Engineer: An isoleucine on a helix of our target, a DUF3052 family protein, sits against two aromatic rings of the starting nanobody.

The target sequence is: MVVQELGWDDDVDDDVRAAIEEQIGADLVDEESDEIVDVVLLWWREEDGDLVDALISAIGPLADNGVVWVCSPKTGRDGHVEPSEIAEAAPTVGLSQTSNVAVGEQWAGARLVAPKTVKSKR

The starting binder is: QVQLVESGGGLVQAGGSLRLSCAASGRTSGIFYVGWFRQAPGKERESVAAIVIKLDGTHYADSVKGRFTISRDNSKNTVYLQMNSLKPEDTAVYYCAAVDPYDVSPKRPDYYWGQGTQVTVSS

This is the structural model for those sequences.
């Protein structure tokens, strides 16, 4: 499994990053990598610009059936992003949000996936 | 390494239609996103419509929904913008832009831009 990290800054959760690297048995690849990736981990704050543009960048190197995680500051923190902004941006680029979970103590993670060629979810 | 050429612009009366084409050449096999943008004199360039080829998704600005349709012909490496019910407010230079997966910046894509085609809608 190859995981790319985008939007790193000194506010990211280093324990979360370390836990991911331990789970996949490899370092996160950075934004300068040209590898095809299974997951993009995007740290995103309100001031970071246009989320739709960031999602376009994230899906570029994404493998088939790949996942984008958008990690944003929790409610009450500087740079907090309204859940509706993420929910509205995802379908604009052809992604669907499947979950929203806590990522460490300070971040919320939204899991975004490409729709599958699905006959049934049964 | 990708070249985009827009065509199909021109002068049309309000209520009329135009079909813009964006023909891509060069290293086109990696392109996964094509967008149409426009810029009126004295205004910032704005997104009009986009197609995310990799995920088969489309998006439209609120100002053009129901009037404009973006579509693609895979066999010709060409993306179209069908513009119906045109208004004087649609007057602008229209640009297409494309993104290759390995030419992206961390927070935004590096677009390949065409030279633009003028659309003028007279009242």

Analyst: That residue is target Ile56. Every structure and binding effect here is computed by a predictive model, and none is measured.

Engineer: Binder Tyr33, in CDR1, rests against that isoleucine. Would p.Tyr33His count as affinity-maturing?

Analyst: No, it erodes predicted affinity. The mutant has no reliable pose, so contacts cannot explain the loss.

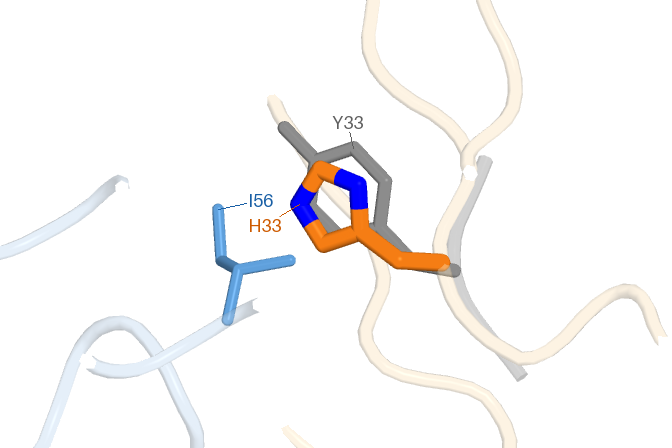
Binder p.Tyr33His beside target Ile56, with the old side chain gray, the new one orange and target residues blue. Dashes in these pictures mark polar contacts in a single prediction; the discussion ignores those that don't recur across predictions.

Engineer: Binder Phe32, in CDR1, covers target Ile56, Ile59 and Gly60. In CDR3, Arg108 touches target Asp53 and makes a backbone hydrogen bond to Ser57. What do p.Phe32Val and p.Arg108His do together?

Analyst: They weaken predicted binding. The model cannot place this mutant with confidence, and neither substitution can be blamed alone.

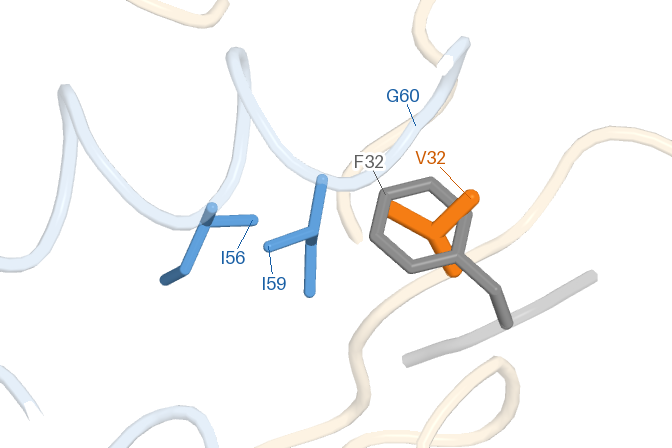
Binder p.Phe32Val with target Ile56, Ile59 and Gly60.

Engineer: Binder Leu55, in CDR2, contacts target Ile59, Gly94 and Leu95. Does p.Leu55Tyr strengthen binding?

Analyst: Yes, it is predicted to, and it enters the parent sequence. Tyrosine keeps those contacts and reaches target Ala114, Pro115 and Thr117. The larger ring probably covers enough loop surface to outweigh two CDR3 contacts lost at target Asp34 and Trp44.

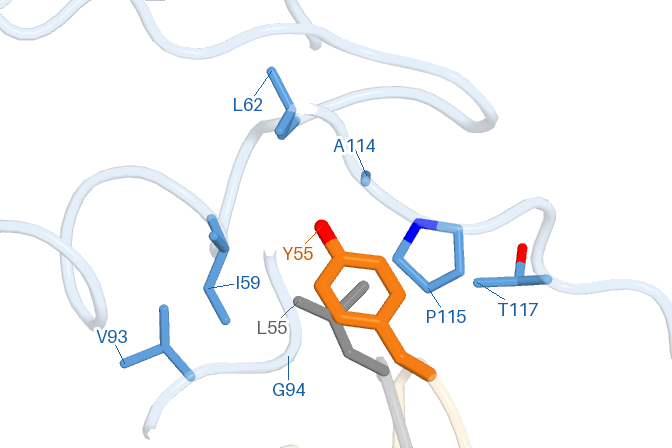
Binder p.Leu55Tyr with target Ile59, Gly94, Ala114, Pro115 and Thr117.

Engineer: Binder Phe32 and the CDR3 residue Val99 both touch target Ile56. Would p.Phe32Val with p.Val99Leu mature affinity?

Analyst: No, computed affinity falls sharply, and no dependable pose emerges. Reshaping two side chains around one isoleucine may spoil the fit.

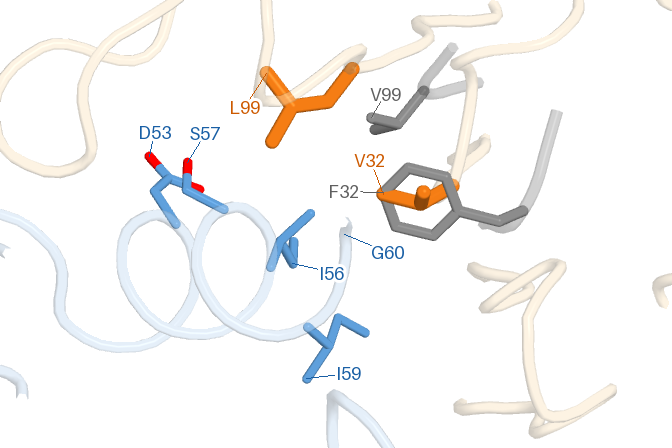
Binder p.Phe32Val and p.Val99Leu with target Asp53, Ile56, Ser57, Ile59 and Gly60.

Engineer: Binder Asp56, in CDR2, only grazes target Lys119, while binder Phe32 lies on the helix. What does p.Phe32Asn with p.Asp56Trp do?

Analyst: The pair greatly weakens modelled binding and leaves the pose uncertain. Polar asparagine may suit the isoleucines poorly, though the bulky tryptophan could also contribute.

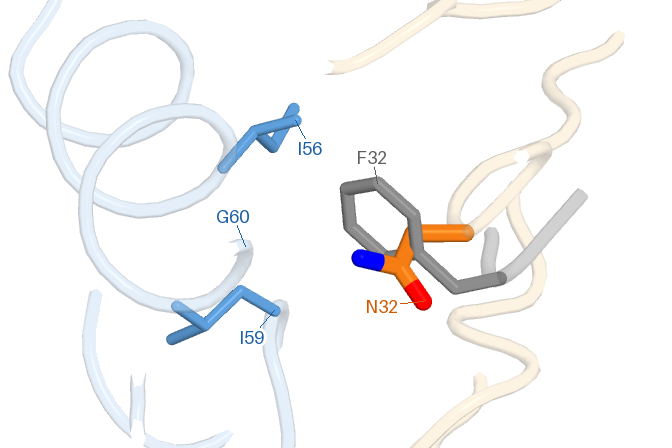
Binder p.Phe32Asn with target Ile56, Ile59 and Gly60.

Engineer: Binder Gly57, in CDR2, has no lasting contact, and Val104, in CDR3, leans on target Ser57. Do p.Gly57Ala and p.Val104Asn strengthen binding?

Analyst: Yes, predicted binding is much stronger, and both join the parent sequence. The alanine just brushes target Gly94, and the asparagine still leans on target Ser57. These contacts do not explain so large a gain.

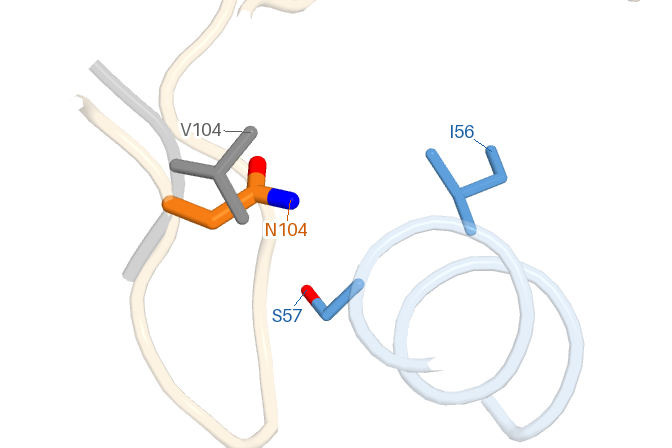
Binder p.Val104Asn with target Ile56 and Ser57.

Engineer: With binder Asn104 now against target Ser57, would the reversal, p.Asn104Val, be affinity-maturing?

Analyst: No, expected affinity stays about flat, and the parent sequence keeps asparagine. Valine touches the same serine. This points to p.Gly57Ala as the source of the previous gain, perhaps because alanine restricts the flexibility of CDR2.

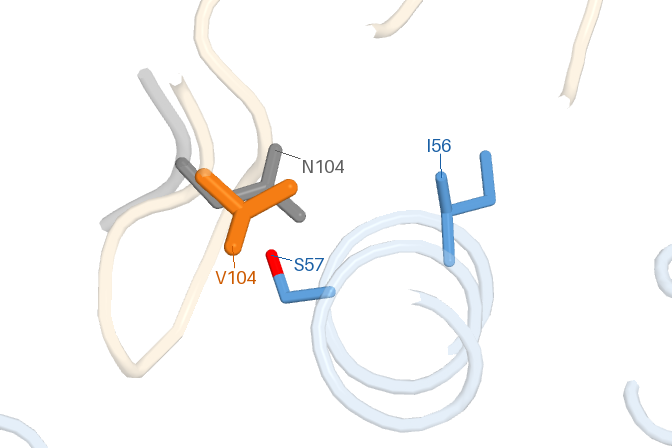
Binder p.Asn104Val with target Ile56 and Ser57.

Engineer: Binder Tyr33 meets target Ile56, and binder Tyr55 spans target Ile59, Gly94, Leu95 and Ala114. What do p.Tyr33His and p.Tyr55Phe do to binding?

Analyst: They weaken it in the prediction. Both new rings keep those contacts, and phenylalanine also touches target Pro115, but binder Tyr111 loses its hydrogen bond to target Asp53. Histidine is the likelier cause, given its earlier result alone, although the effect of phenylalanine is not isolated.

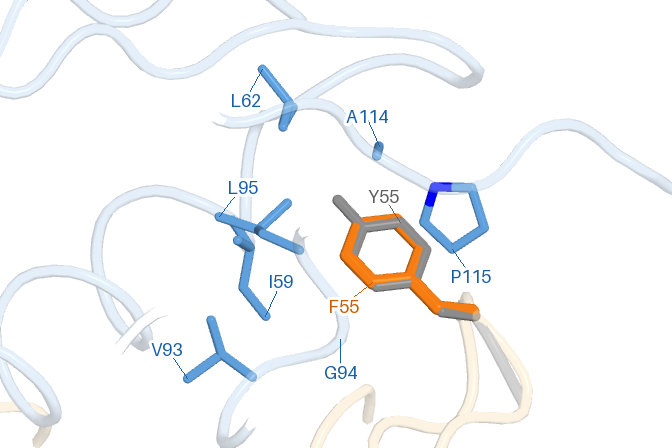
Binder p.Tyr55Phe with target Ile59, Gly94, Leu95, Ala114 and Pro115.

Engineer: In CDR3, Asp103 has no steady target partner, while Lys107 touches target Trp44 and forms a salt bridge with Asp48. Do p.Asp103Asn and p.Lys107Arg strengthen binding?

Analyst: Yes, modelled binding strengthens, and both are carried forward. Binder Asn103 still has no steady partner. The arginine lies against target Leu6, Gly7 and Leu42, pairs with Glu31 and shares a backbone hydrogen bond with Ala54. Its long side chain and broad charged tip plausibly suit that patch, but removing the aspartate's charge may also help.

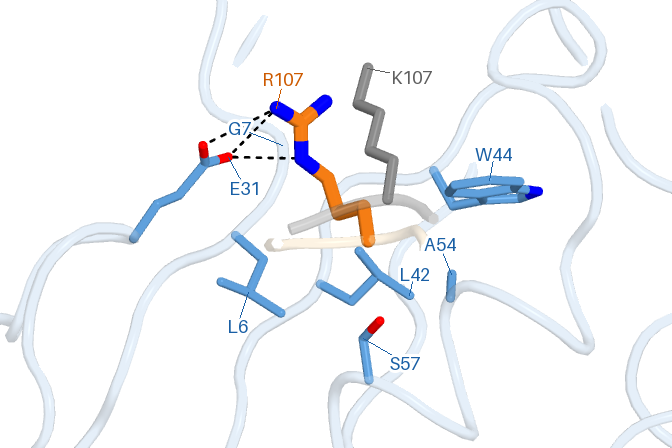
Binder p.Lys107Arg with target Leu6, Gly7, Glu31, Leu42, Trp44 and Ala54.

Engineer: Binder Tyr55 reaches target Ala114 and Pro115, and binder Arg108 has its backbone bond to target Ser57. Would p.Tyr55Leu with p.Arg108Lys mature affinity?

Analyst: No, the pair erodes computed affinity. Lysine keeps the bond and adds a salt bridge to target Asp53, but leucine falls short of target Ala114 and Pro115. The lost coverage probably dominates, consistent with the earlier gain from tyrosine.

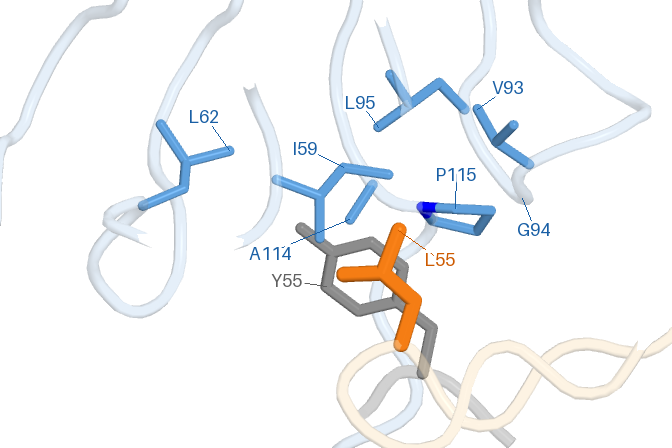
Binder p.Tyr55Leu with target Ile59, Gly94, Leu95, Ala114 and Pro115.

Engineer: Binder Phe32 still covers target Ile56, Ile59 and Gly60. What does p.Phe32Leu do alone?

Analyst: It greatly weakens predicted binding. Leucine touches the same residues, yet CDR3 contacts shift: binder Asn104 loses a hydrogen bond to target Ser57, and binder Arg107 leaves target Leu6 and nears the like charge of target Arg45. The flat aromatic ring may seat the binder in a way that a branched side chain cannot.

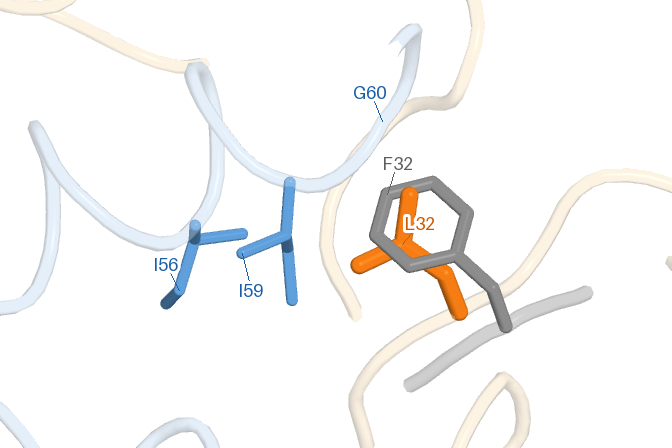
Binder p.Phe32Leu with target Ile56, Ile59 and Gly60.

Engineer: Binder Tyr33 sits on target Ile56, and binder Ala57 skims target Gly94. Do p.Tyr33Thr and p.Ala57Lys strengthen binding?

Analyst: No, binding is expected to get far weaker, and there is no trustworthy pose. Losing the ring or crowding CDR2 with lysine could each be responsible.

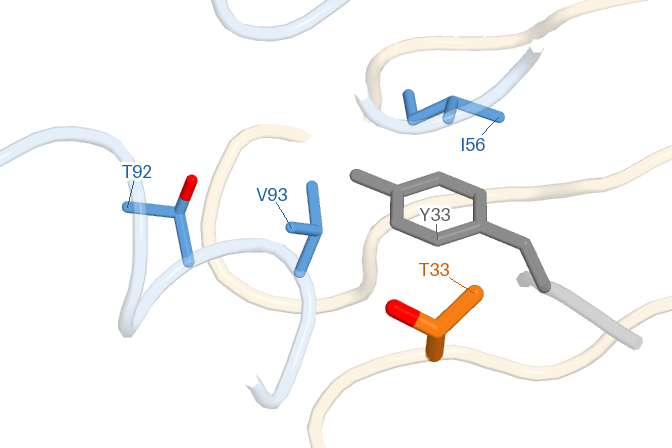
Binder p.Tyr33Thr with target Ile56, Thr92 and Val93.

Engineer: In the current parent sequence, Asn104 hydrogen-bonds to the side chain and backbone of target Ser57. Would p.Asn104Leu be affinity-maturing?

Analyst: No, it lowers predicted affinity. Leucine touches target Ser57 and Gly60 without those bonds. Binder Arg108 also loses its bond to that serine, and binder Arg107 leaves target Leu6 and Leu42. Since valine is tolerated in the earlier background, leucine's bulk may matter as much as the lost polarity.

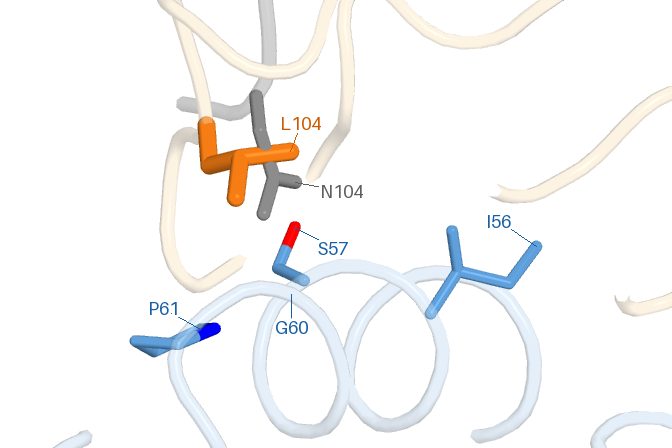
Binder p.Asn104Leu with target Ile56, Ser57, Gly60 and Pro61.

Engineer: Binder Ser105 makes a backbone hydrogen bond to target Ser57, beside the patch under binder Phe32. What do p.Phe32Val and p.Ser105Gly do?

Analyst: They weaken modelled binding severely. Valine only grazes target Ile59, glycine scarcely meets target Ser57, and binder Asn104 loses its hold on that serine. The missing ring is a likely cause, though glycine may loosen CDR3 too.

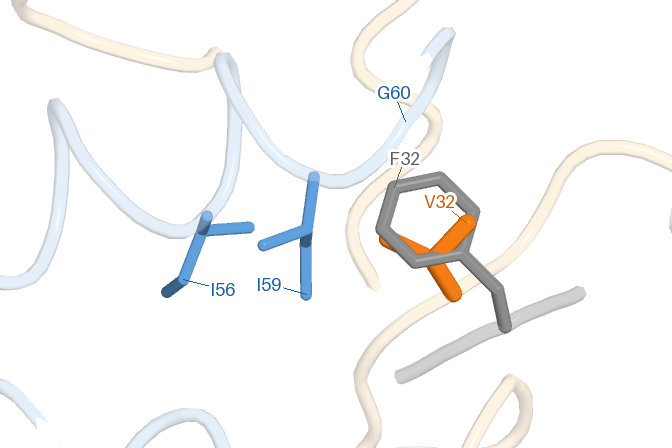
Binder p.Phe32Val with target Ile56, Ile59 and Gly60.

Engineer: Binder Asn104 bonds to target Ser57, and binder Arg107 occupies the patch around target Glu31. Do p.Asn104Val and p.Arg107Lys strengthen binding?

Analyst: No, predicted binding gets weaker. Valine touches the serine without hydrogen bonds, and lysine pairs with target Asp48, giving up the arginine's contacts. Valine's earlier neutrality suggests that losing arginine matters more, but this mutant does not separate them.

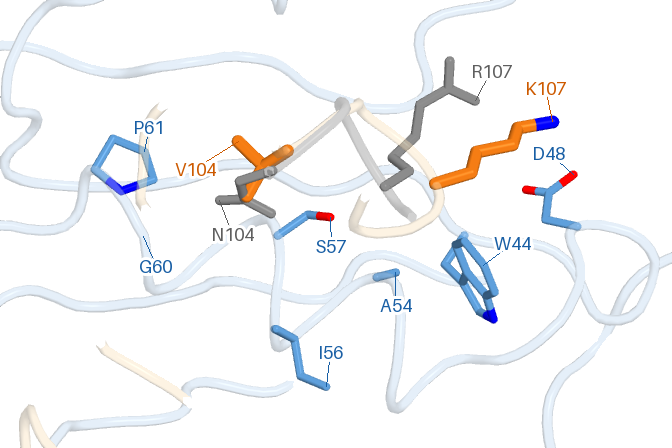
Binder p.Arg107Lys and p.Asn104Val with target Trp44, Asp48, Ala54 and Ser57.

Engineer: Which design comes out best overall?

Analyst: The one carrying p.Leu55Tyr, p.Gly57Ala, p.Asp103Asn, p.Val104Asn and p.Lys107Arg. It has a confidently modelled interface and is predicted to bind far better than the start.

Its sequence is: QVQLVESGGGLVQAGGSLRLSCAASGRTSGIFYVGWFRQAPGKERESVAAIVIKYDATHYADSVKGRFTISRDNSKNTVYLQMNSLKPEDTAVYYCAAVDPYNNSPRRPDYYWGQGTQVTVSS

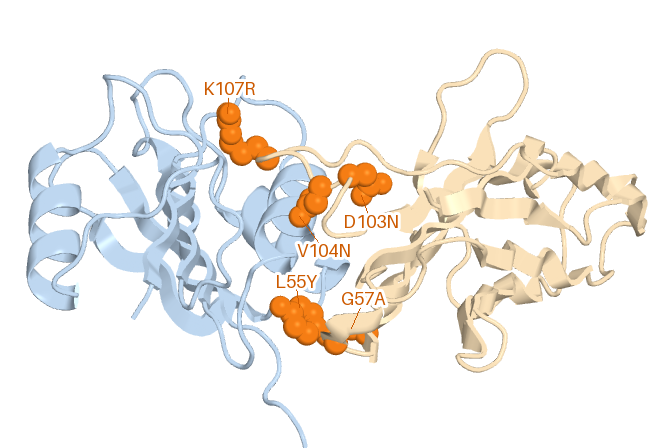
The final complex, with the target pale blue, the binder pale orange and side chains that differ from the start as orange spheres.

Engineer: So what does this target want from a binder?

Analyst: The predictions favor aromatic rings over the helix bearing target Ile56 and Ile59, supplied by binder Phe32 and Tyr33, with binder Tyr55 extending to target Ala114 and Pro115. They prefer alanine to glycine at binder position 57.

In CDR3, they favor Arg107 near target Glu31, seen only alongside binder Asn103, and a compact residue at position 104 against target Ser57. The favored design also keeps backbone hydrogen bonds from binder Ser105 and Arg108 to that serine, and a bond from binder Tyr111 to target Asp53.

On the binder, they disfavor histidine at 33, leucine at 55 or 104 and, most consistently, loss of the ring at 32, even when the replacement touches the same target residues.